Q: The target is a type II toxin-antitoxin system RelE/ParE family toxin from Eggerthellaceae: MASDCVVLESAREEVEGIVEYLLAVSDGPSAARSFLDSFEALLREIAANPSLHALSRLPEIAALGYRAAFMGRYAVLYFERDGRVFVAHVFHQRRDYARLV

The starting design is a 90-residue minibinder: MTILERFFAAVEAAKTPSDLFDAMDDFNYDLMEGPEDEDVEDVDLDFSDDEAFEIADLKIEMGRGGENAEAAADKAVEILRDWYNENYAQ

The predicted pose of the binder on its target:
Amino acid sequence: MASDCVVLESAREEVEGIVEYLLAVSDGPSAARSFLDSFEALLREIAANPSLHALSRLPEIAALGYRAAFMGRYAVLYFERDGRVFVAHVFHQRRDYARLV
Amino acid sequence: MTILERFFAAVEAAKTPSDLFDAMDDFNYDLMEGPEDEDVEDVDLDFSDDEAFEIADLKIEMGRGGENAEAAADKAVEILRDWYNENYAQ
């Protein structure tokens, strides 16, 4: 069903936090629904073509095998292992991204 | 060239939906990983949330390379050019 991606616990927690943020600061549930719809579409895209996005330009992140797919200012960090795609992080902004290093 | 100047130069040079996809991906990487001494923190395309997600969905169609890729690229260019003209071309 749905996606061939495995969403790791770290990414699931981050998605939940983003949804809570969008519900708190935006005009009701519309932004949160749009985010989730785009996230699901992106998961289908990277499951179908894991190498569509390049590896990170930051050496430490690239060494982990991470690629980033972007939704507006959100970055979905994923890697492929044993023919499966794993979503490791979903970050809102640059400051969260920088914490990986 | 600034991140924004480089982005729009790549948009105008794009000849295929794949070229535009790569230009948009490079722009996003510049914003997330690029040096902070450029205007990256002040780059605000001023899209509503709905517009930002529409552009993201168009980019997905471009990446698929199917029959809708060209129309998706044309629409994305229209949105990006309209933004540029309202904010910088005056």
């Amino acid at each position: 069903m749905a996606s061939d991606c495995v969403v790791l616990e770290s990414a699931r927690e981050e998605v939940e936090g983003i949804v809570e943020y969008l519900l708190a600061v935006s005009d009701g549930p519309s932004a949160a629904r749009s985010f989730l719809d785009s996230f699901e579409a992106l998961l289908r895209e990277i499951a179908a073509n894991p190498s569509l996005h390049a590896l990170s330009r930051l050496p430490e992140i690239a060494a982990l095998g991470y690629r980033a797919a972007f939704m507006g200012r959100y970055a979905v960090l994923y890697f492929e292992r044993d023919g499966r795609v794993f979503v490791a992080h979903v970050f809102h902004q640059r400051r969260d991204y920088a914490r990986l290093v | 060239m600034t991140i924004l100047e480089r982005f729009f130069a790549a948009v105008e040079a794009a000849k295929t939906p794949s070229d535009l996809f790569d230009a948009m991906d490079d722009f996003n990487y510049d914003l997330m990983e690029g040096p902070e001494d450029e205007d990256v923190e002040d780059v605000d395309l001023d899209f509503s949330d709905d517009e930002a997600f529409e552009i993201a969905d168009l980019k997905i169609e471009m990446g698929r390379g199917g029959e809708n890729a060209e129309a998706a690229a044309d629409k994305a260019v229209e949105i990006l050019r309209d933004w540029y003209n309202e904010n910088y071309a005056q």

Where do they meet?

A: The binder's second helix lies against the target's 52–58 loop, Phe70, Gln93 and Tyr97. An acidic binder loop reaches the target's Arg73 and Arg94, and the third helix rests on target Met71 and the helix carrying Ser38 and Glu45. All structures and outcomes here come from computation, not experiment. Each step makes swaps in the incumbent, the best design so far.

Q: Is the Leu31Val/Met32Ser/Ala56Ser variant predicted to bind worse than the starting design?

A: No, better, and it becomes the incumbent. In the second helix, Val31 loses leucine's backbone hydrogen bond to target Arg94, while Ser32 keeps much of methionine's packing and hydrogen-bonds to target Gln93. In the third, binder Ser56 still touches target Met71 and adds a bond to Gly72's backbone. Binder Phe47 and Asp49 also engage target Arg73. The small hydroxyls may suit these polar partners, but no swap is isolated.

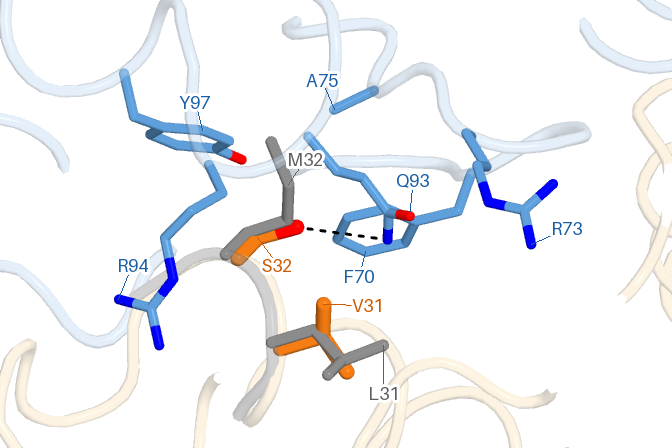
Met32Ser and Leu31Val near target Phe70, Gln93, Arg94 and Tyr97, with old side chains gray, new ones orange and target residues blue. Here and below, any dashes link polar atoms that lie close in one sampled model; only those that persist from model to model count as bonds in the text.

Q: Does Asp26Tyr hurt predicted binding?

A: Yes, it hurts. This second-helix aspartate forms a salt bridge with target Arg57, which the neutral tyrosine only grazes. Binder Tyr29 and Ser32 also lose some packing, suggesting that the ring unsettles its neighbours.

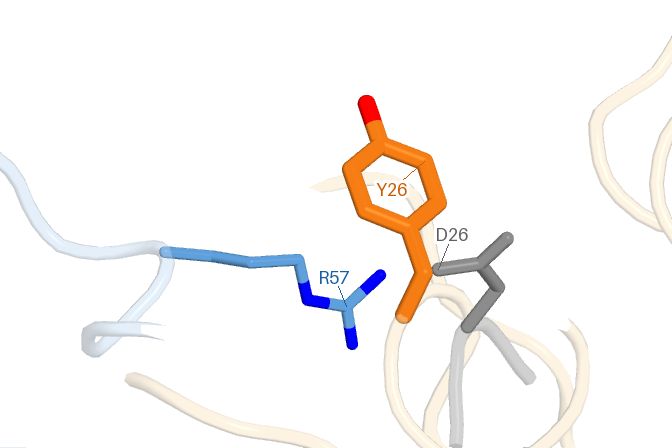
Asp26Tyr beside target Arg57.

Q: True or false: relative to the incumbent, Asp49Ala would favor binding in the model.

A: False; it would strongly disfavor it. Asp49, in the third helix, pairs with target Arg73. Alanine has no charge to offer, which may explain why no reliable complex is predicted.

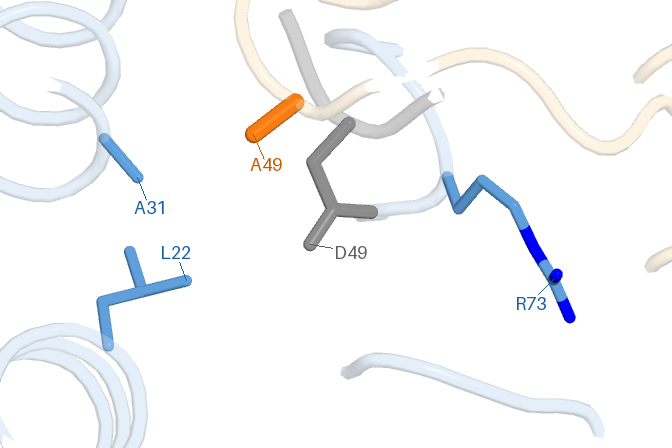
Asp49Ala with target Leu22, Ala31 and Arg73.

Q: Does Phe21Lys/Asp26Glu/Phe47Tyr leave predicted binding unchanged?

A: No, it goes down. Phe21, in the second helix, packs against target Leu52 and His53, whereas lysine just brushes His53. Glu26 keeps the bridge to target Arg57, and the loop's Tyr47 keeps the backbone bond to target Arg73. Losing the ring at 21 is a plausible cause, though binder Asp25 and Tyr29 also shed contacts.

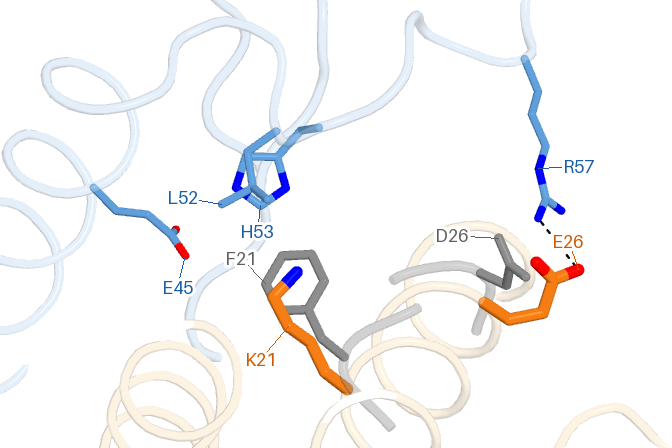
Phe21Lys and Asp26Glu with target Glu45, Leu52, His53 and Arg57.

Q: Is the Asp50Glu variant expected to bind worse than the incumbent?

A: No, they're comparable, and the incumbent stays. The third-helix aspartate hydrogen-bonds to target Ser30, while the longer glutamate finds no lasting partner. That bond appears dispensable.

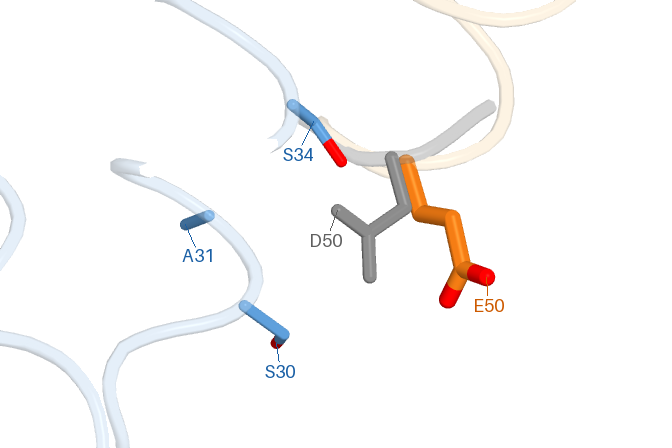
Asp50Glu near target Ser30, Ala31 and Ser34.

Q: Does the model make Tyr29Phe/Asp46Leu worse at binding the target?

A: Yes, worse. Tyr29, in the second helix, packs among target Ala54, Ser56, Arg57, Ala68 and Phe70 and hydrogen-bonds to the backbones of both alanines. Phenylalanine keeps similar packing but loses those bonds. Leu46 gives up only a faint loop contact with target Arg73, so the missing hydroxyl is the likelier cause.

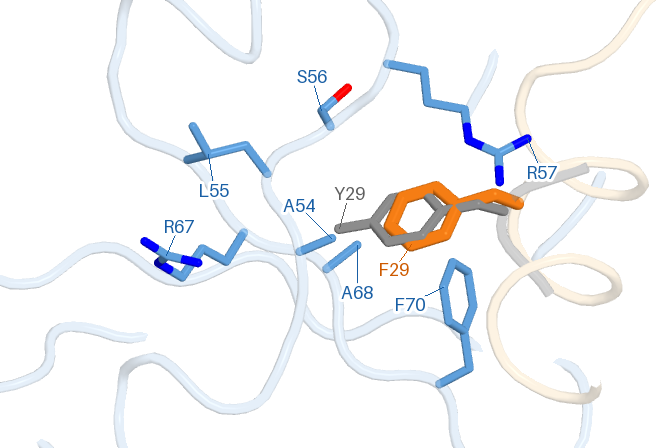
Tyr29Phe among target Ala54, Arg57, Ala68 and Phe70.

Q: Does Lys59Gln hurt the binder's computed binding?

A: No, it helps, and is carried forward. Both side chains at this third-helix position only skim target Glu45 and Phe70, so their own contacts explain little. Elsewhere, binder Asp25 gains packing against target His53 and Phe70, and Asn28 bonds to target Gln93, although Ser32 leaves Phe70. Removing the charge may let the neighbouring helix settle.

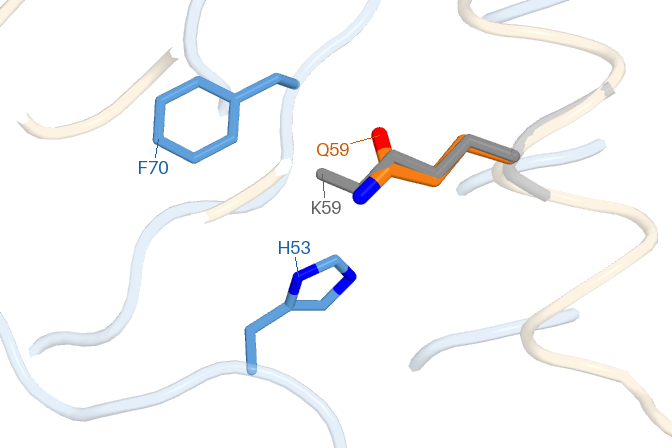
Lys59Gln near target His53 and Phe70.

Q: True or false: on this incumbent, Asp26Tyr is predicted to favor binding.

A: False; it strongly disfavors it. The aspartate again starts out paired with target Arg57, and with tyrosine the model finds no dependable placement for the binder. A bulky neutral ring seems ill suited beside this arginine.

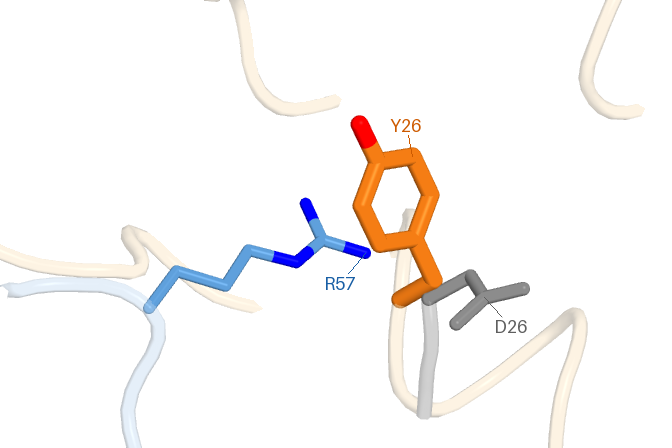
Asp26Tyr beside target Arg57, overlaid on the earlier design's pose.

Q: Does Phe21Tyr/Asp26Tyr leave modelled binding unchanged?

A: No, it falls sharply. Tyr21 keeps the packing against target Leu52 and His53 and adds a hydrogen bond to His53. Tyr26, however, forfeits the bridge to target Arg57, and binder Asp25 and Tyr29 lose packing. Given its showing alone, Tyr26 is the probable cause.

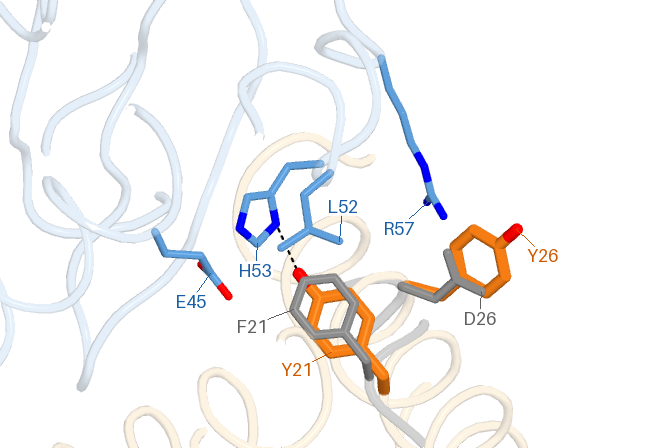
Phe21Tyr and Asp26Tyr with target Glu45, Leu52, His53 and Arg57.

Q: Is the Phe21Tyr/Val43Gln variant predicted to bind worse than the incumbent?

A: No, it's better, and both swaps stay. Tyr21 retains the ring's packing and hydrogen-bonds to target Glu45 and His53. Loop position 43 has no persistent contact either way, so the hydroxyl is the likelier, though unproven, contributor. Binder Gly34 and Glu36 now engage target Arg57 while Asp26 lets go, so Tyr26's cost may involve more than a lost salt bridge.

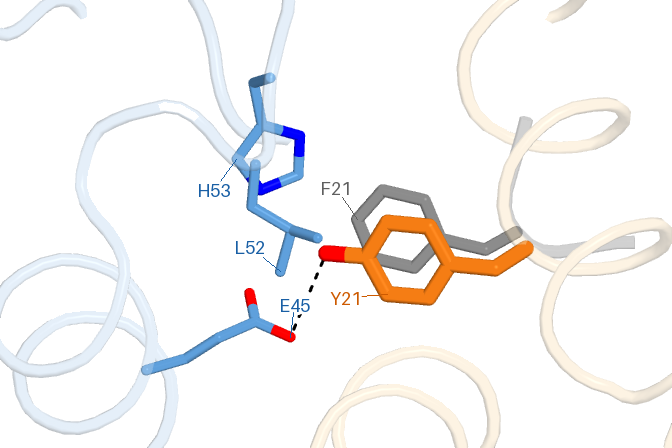
Phe21Tyr with target Glu45, Leu52 and His53.

Q: Does Glu33Lys/Phe47Leu/Gly63Asp hurt predicted binding?

A: Yes, badly, and no trustworthy complex emerges. Glu33, ending the second helix, hydrogen-bonds to target Ser56, Tyr97 and the Arg57 backbone. Lysine would put positive charge beside that arginine. Phe47's backbone holds target Arg73, and third-helix Gly63 lies near target Glu45, which aspartate might repel. Any of these swaps could contribute.

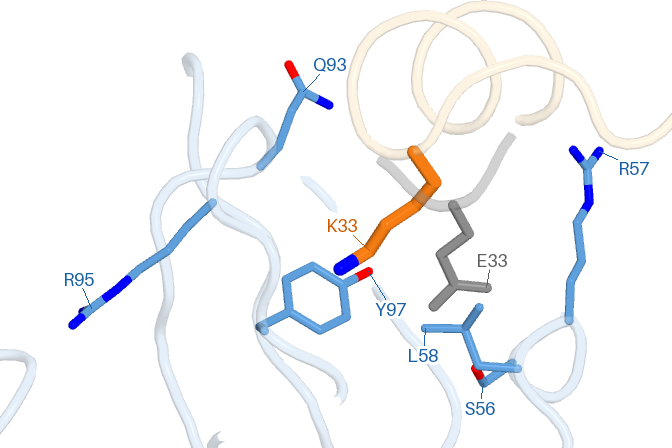
Glu33Lys near target Ser56, Arg57, Leu58 and Tyr97, overlaid on the earlier design's pose.

Q: True or false: Phe47Leu/Asp57Glu would favor binding in the model.

A: False; it would disfavor it heavily. Leu47 keeps the backbone bond to target Arg73, and the binder's third-helix Glu57 keeps aspartate's bond to target Ser38. Further away, binder Asn28 and Tyr29 lose contacts while positions 30–32 gain some. The swapped residues' own contacts don't explain the drop.

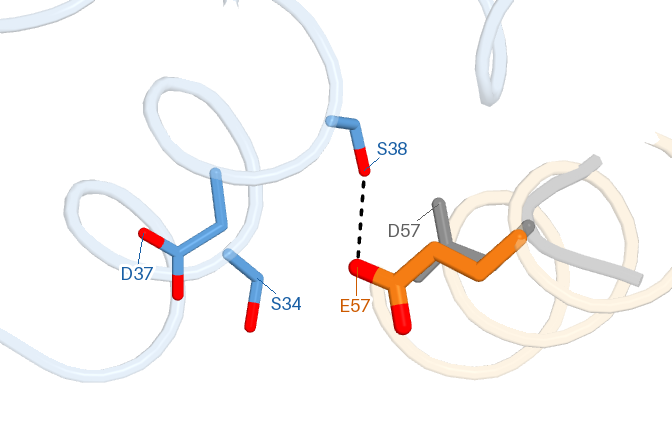
Asp57Glu near target Ser34, Asp37 and Ser38.

Q: Does Asn28Met/Tyr29Arg/Ser32Met leave expected binding unchanged?

A: No, it goes far down. Both methionines pack against target Phe70, but neither preserves its predecessor's hydrogen bond to target Gln93. Arg29 keeps the bond to target Ala68's backbone, loses the one to Ala54 and brings positive charge close to target Arg57. Repulsion and lost polar contacts probably outweigh the added packing.

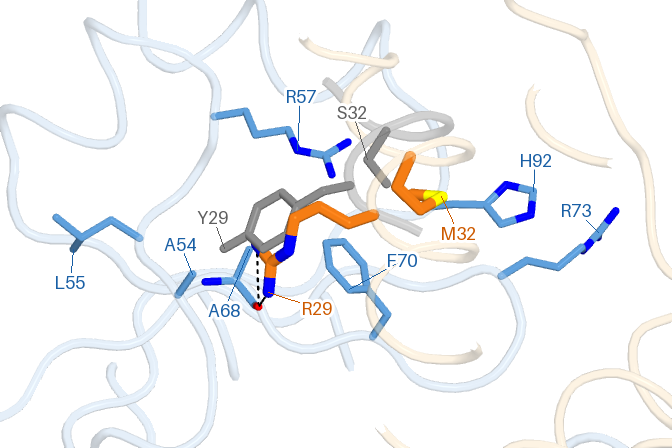
Tyr29Arg and Ser32Met near target Ala54, Arg57, Ala68 and Phe70.

Q: Is the Tyr29His/Glu33Thr variant computed to bind worse than the incumbent?

A: Yes, far worse, with no credible bound arrangement. Both original residues hydrogen-bond to the target's 52–58 loop. Histidine and threonine are polar but shorter, and may not reach the same partners.

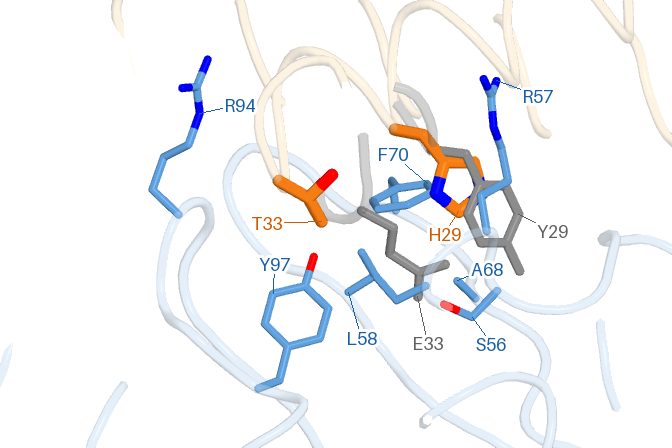
Tyr29His and Glu33Thr near target Ser56, Arg57, Ala68 and Tyr97.

Q: Does Asp25Glu/Gln59Phe hurt modelled binding?

A: Yes, severely. In the second helix, the longer Glu25 loses aspartate's hydrogen bond to target His53, while Phe59 makes only glancing contact with target Phe70. Binder Tyr21 also loses its packing and its bond to target Glu45. Extra bulk from either swap may crowd this corner.

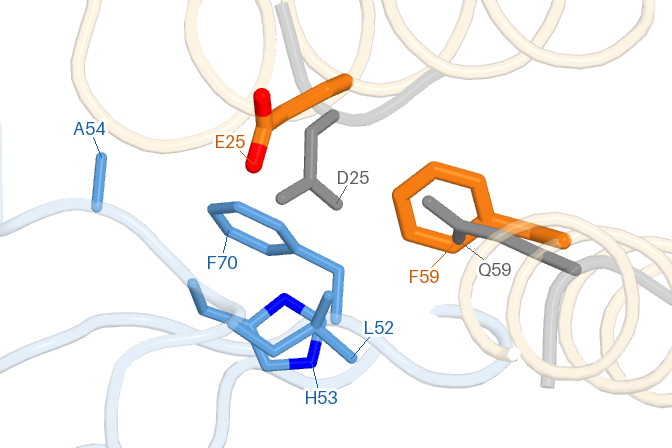
Asp25Glu and Gln59Phe with target Leu52, His53, Ala54 and Phe70.

Q: True or false: Glu36Gln/Ala52Val is predicted to favor binding.

A: False; it strongly disfavors it. Neutral Gln36 gives up the loop's salt bridge to target Arg57, though binder Asp26 regains one. In the third helix, Ala52 sits against target Gly72, whereas the larger valine meets Tyr74 instead. Binder Tyr21 loses its hold on target Leu52 and His53, hinting at a wider shift that either swap could cause.

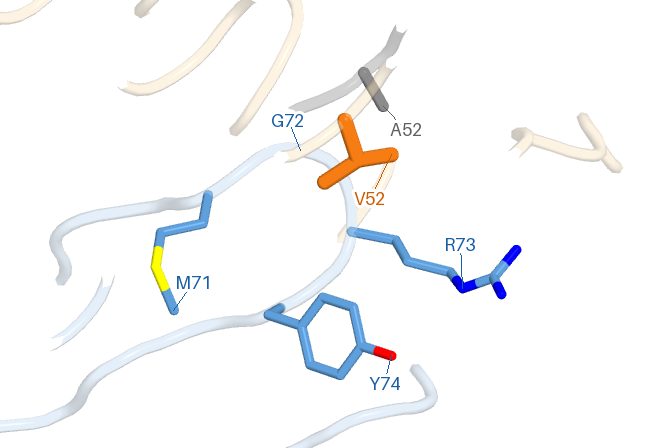
Ala52Val beside target Met71, Gly72, Arg73 and Tyr74.

Q: Does Asp25Tyr/Glu33Arg/Asp42Glu leave predicted binding unchanged?

A: No, it drops steeply, and the binder has no convincing position. The original residues bond to target His53, the Ser56–Arg57 stretch and Arg94, respectively. Glu42 retains the loop's charge, so bulk at 25 and charge reversal at 33 are the likelier problems.

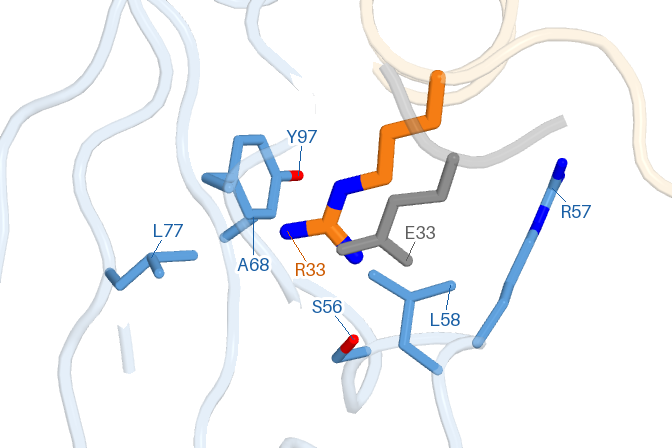
Glu33Arg near target Ser56, Arg57, Leu58 and Tyr97, overlaid on the earlier design's pose.

Q: Which design comes out best?

A: The one carrying Phe21Tyr/Leu31Val/Met32Ser/Val43Gln/Ala56Ser/Lys59Gln, predicted to bind far better than the start, with a confidently modelled interface: MTILERFFAAVEAAKTPSDLYDAMDDFNYDVSEGPEDEDVEDQDLDFSDDEAFEISDLQIEMGRGGENAEAAADKAVEILRDWYNENYAQ

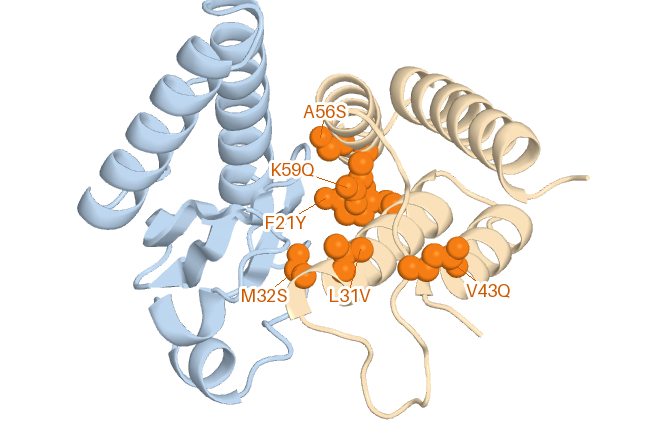
The final complex, with the target pale blue, the binder pale orange and side chains that differ from the start as orange spheres.

Q: What does this target want from a binder?

A: The predictions favor a second helix that combines packing with hydrogen bonds: Tyr21 against target Leu52, His53 and Glu45, Tyr29 reaching the backbones of target Ala54 and Ala68, and Glu33 meeting target Ser56 and Tyr97. Short polar side chains suit binder positions 25, 28 and 32, facing target His53 and Gln93. In the third helix, small Ala52 and Ser56 fit against target Gly72, Phe53 and Ile60 supply packing, and glutamine is preferred to lysine at 59.

They also favor acids around the target's Arg57, Arg73 and Arg94, supplied by binder Asp30, Glu36, Asp42 and Asp44. Asp49 is worth keeping too, although its bridge is absent from the final model.

The clearest things to avoid are tyrosine at 26 and alanine at 49. Designs with positive charge at 21, 29 or 33, no hydroxyl at 29, leucine at 47, or more bulk at 25 or 52 also fare worse in the predictions, though those swaps only appear alongside others.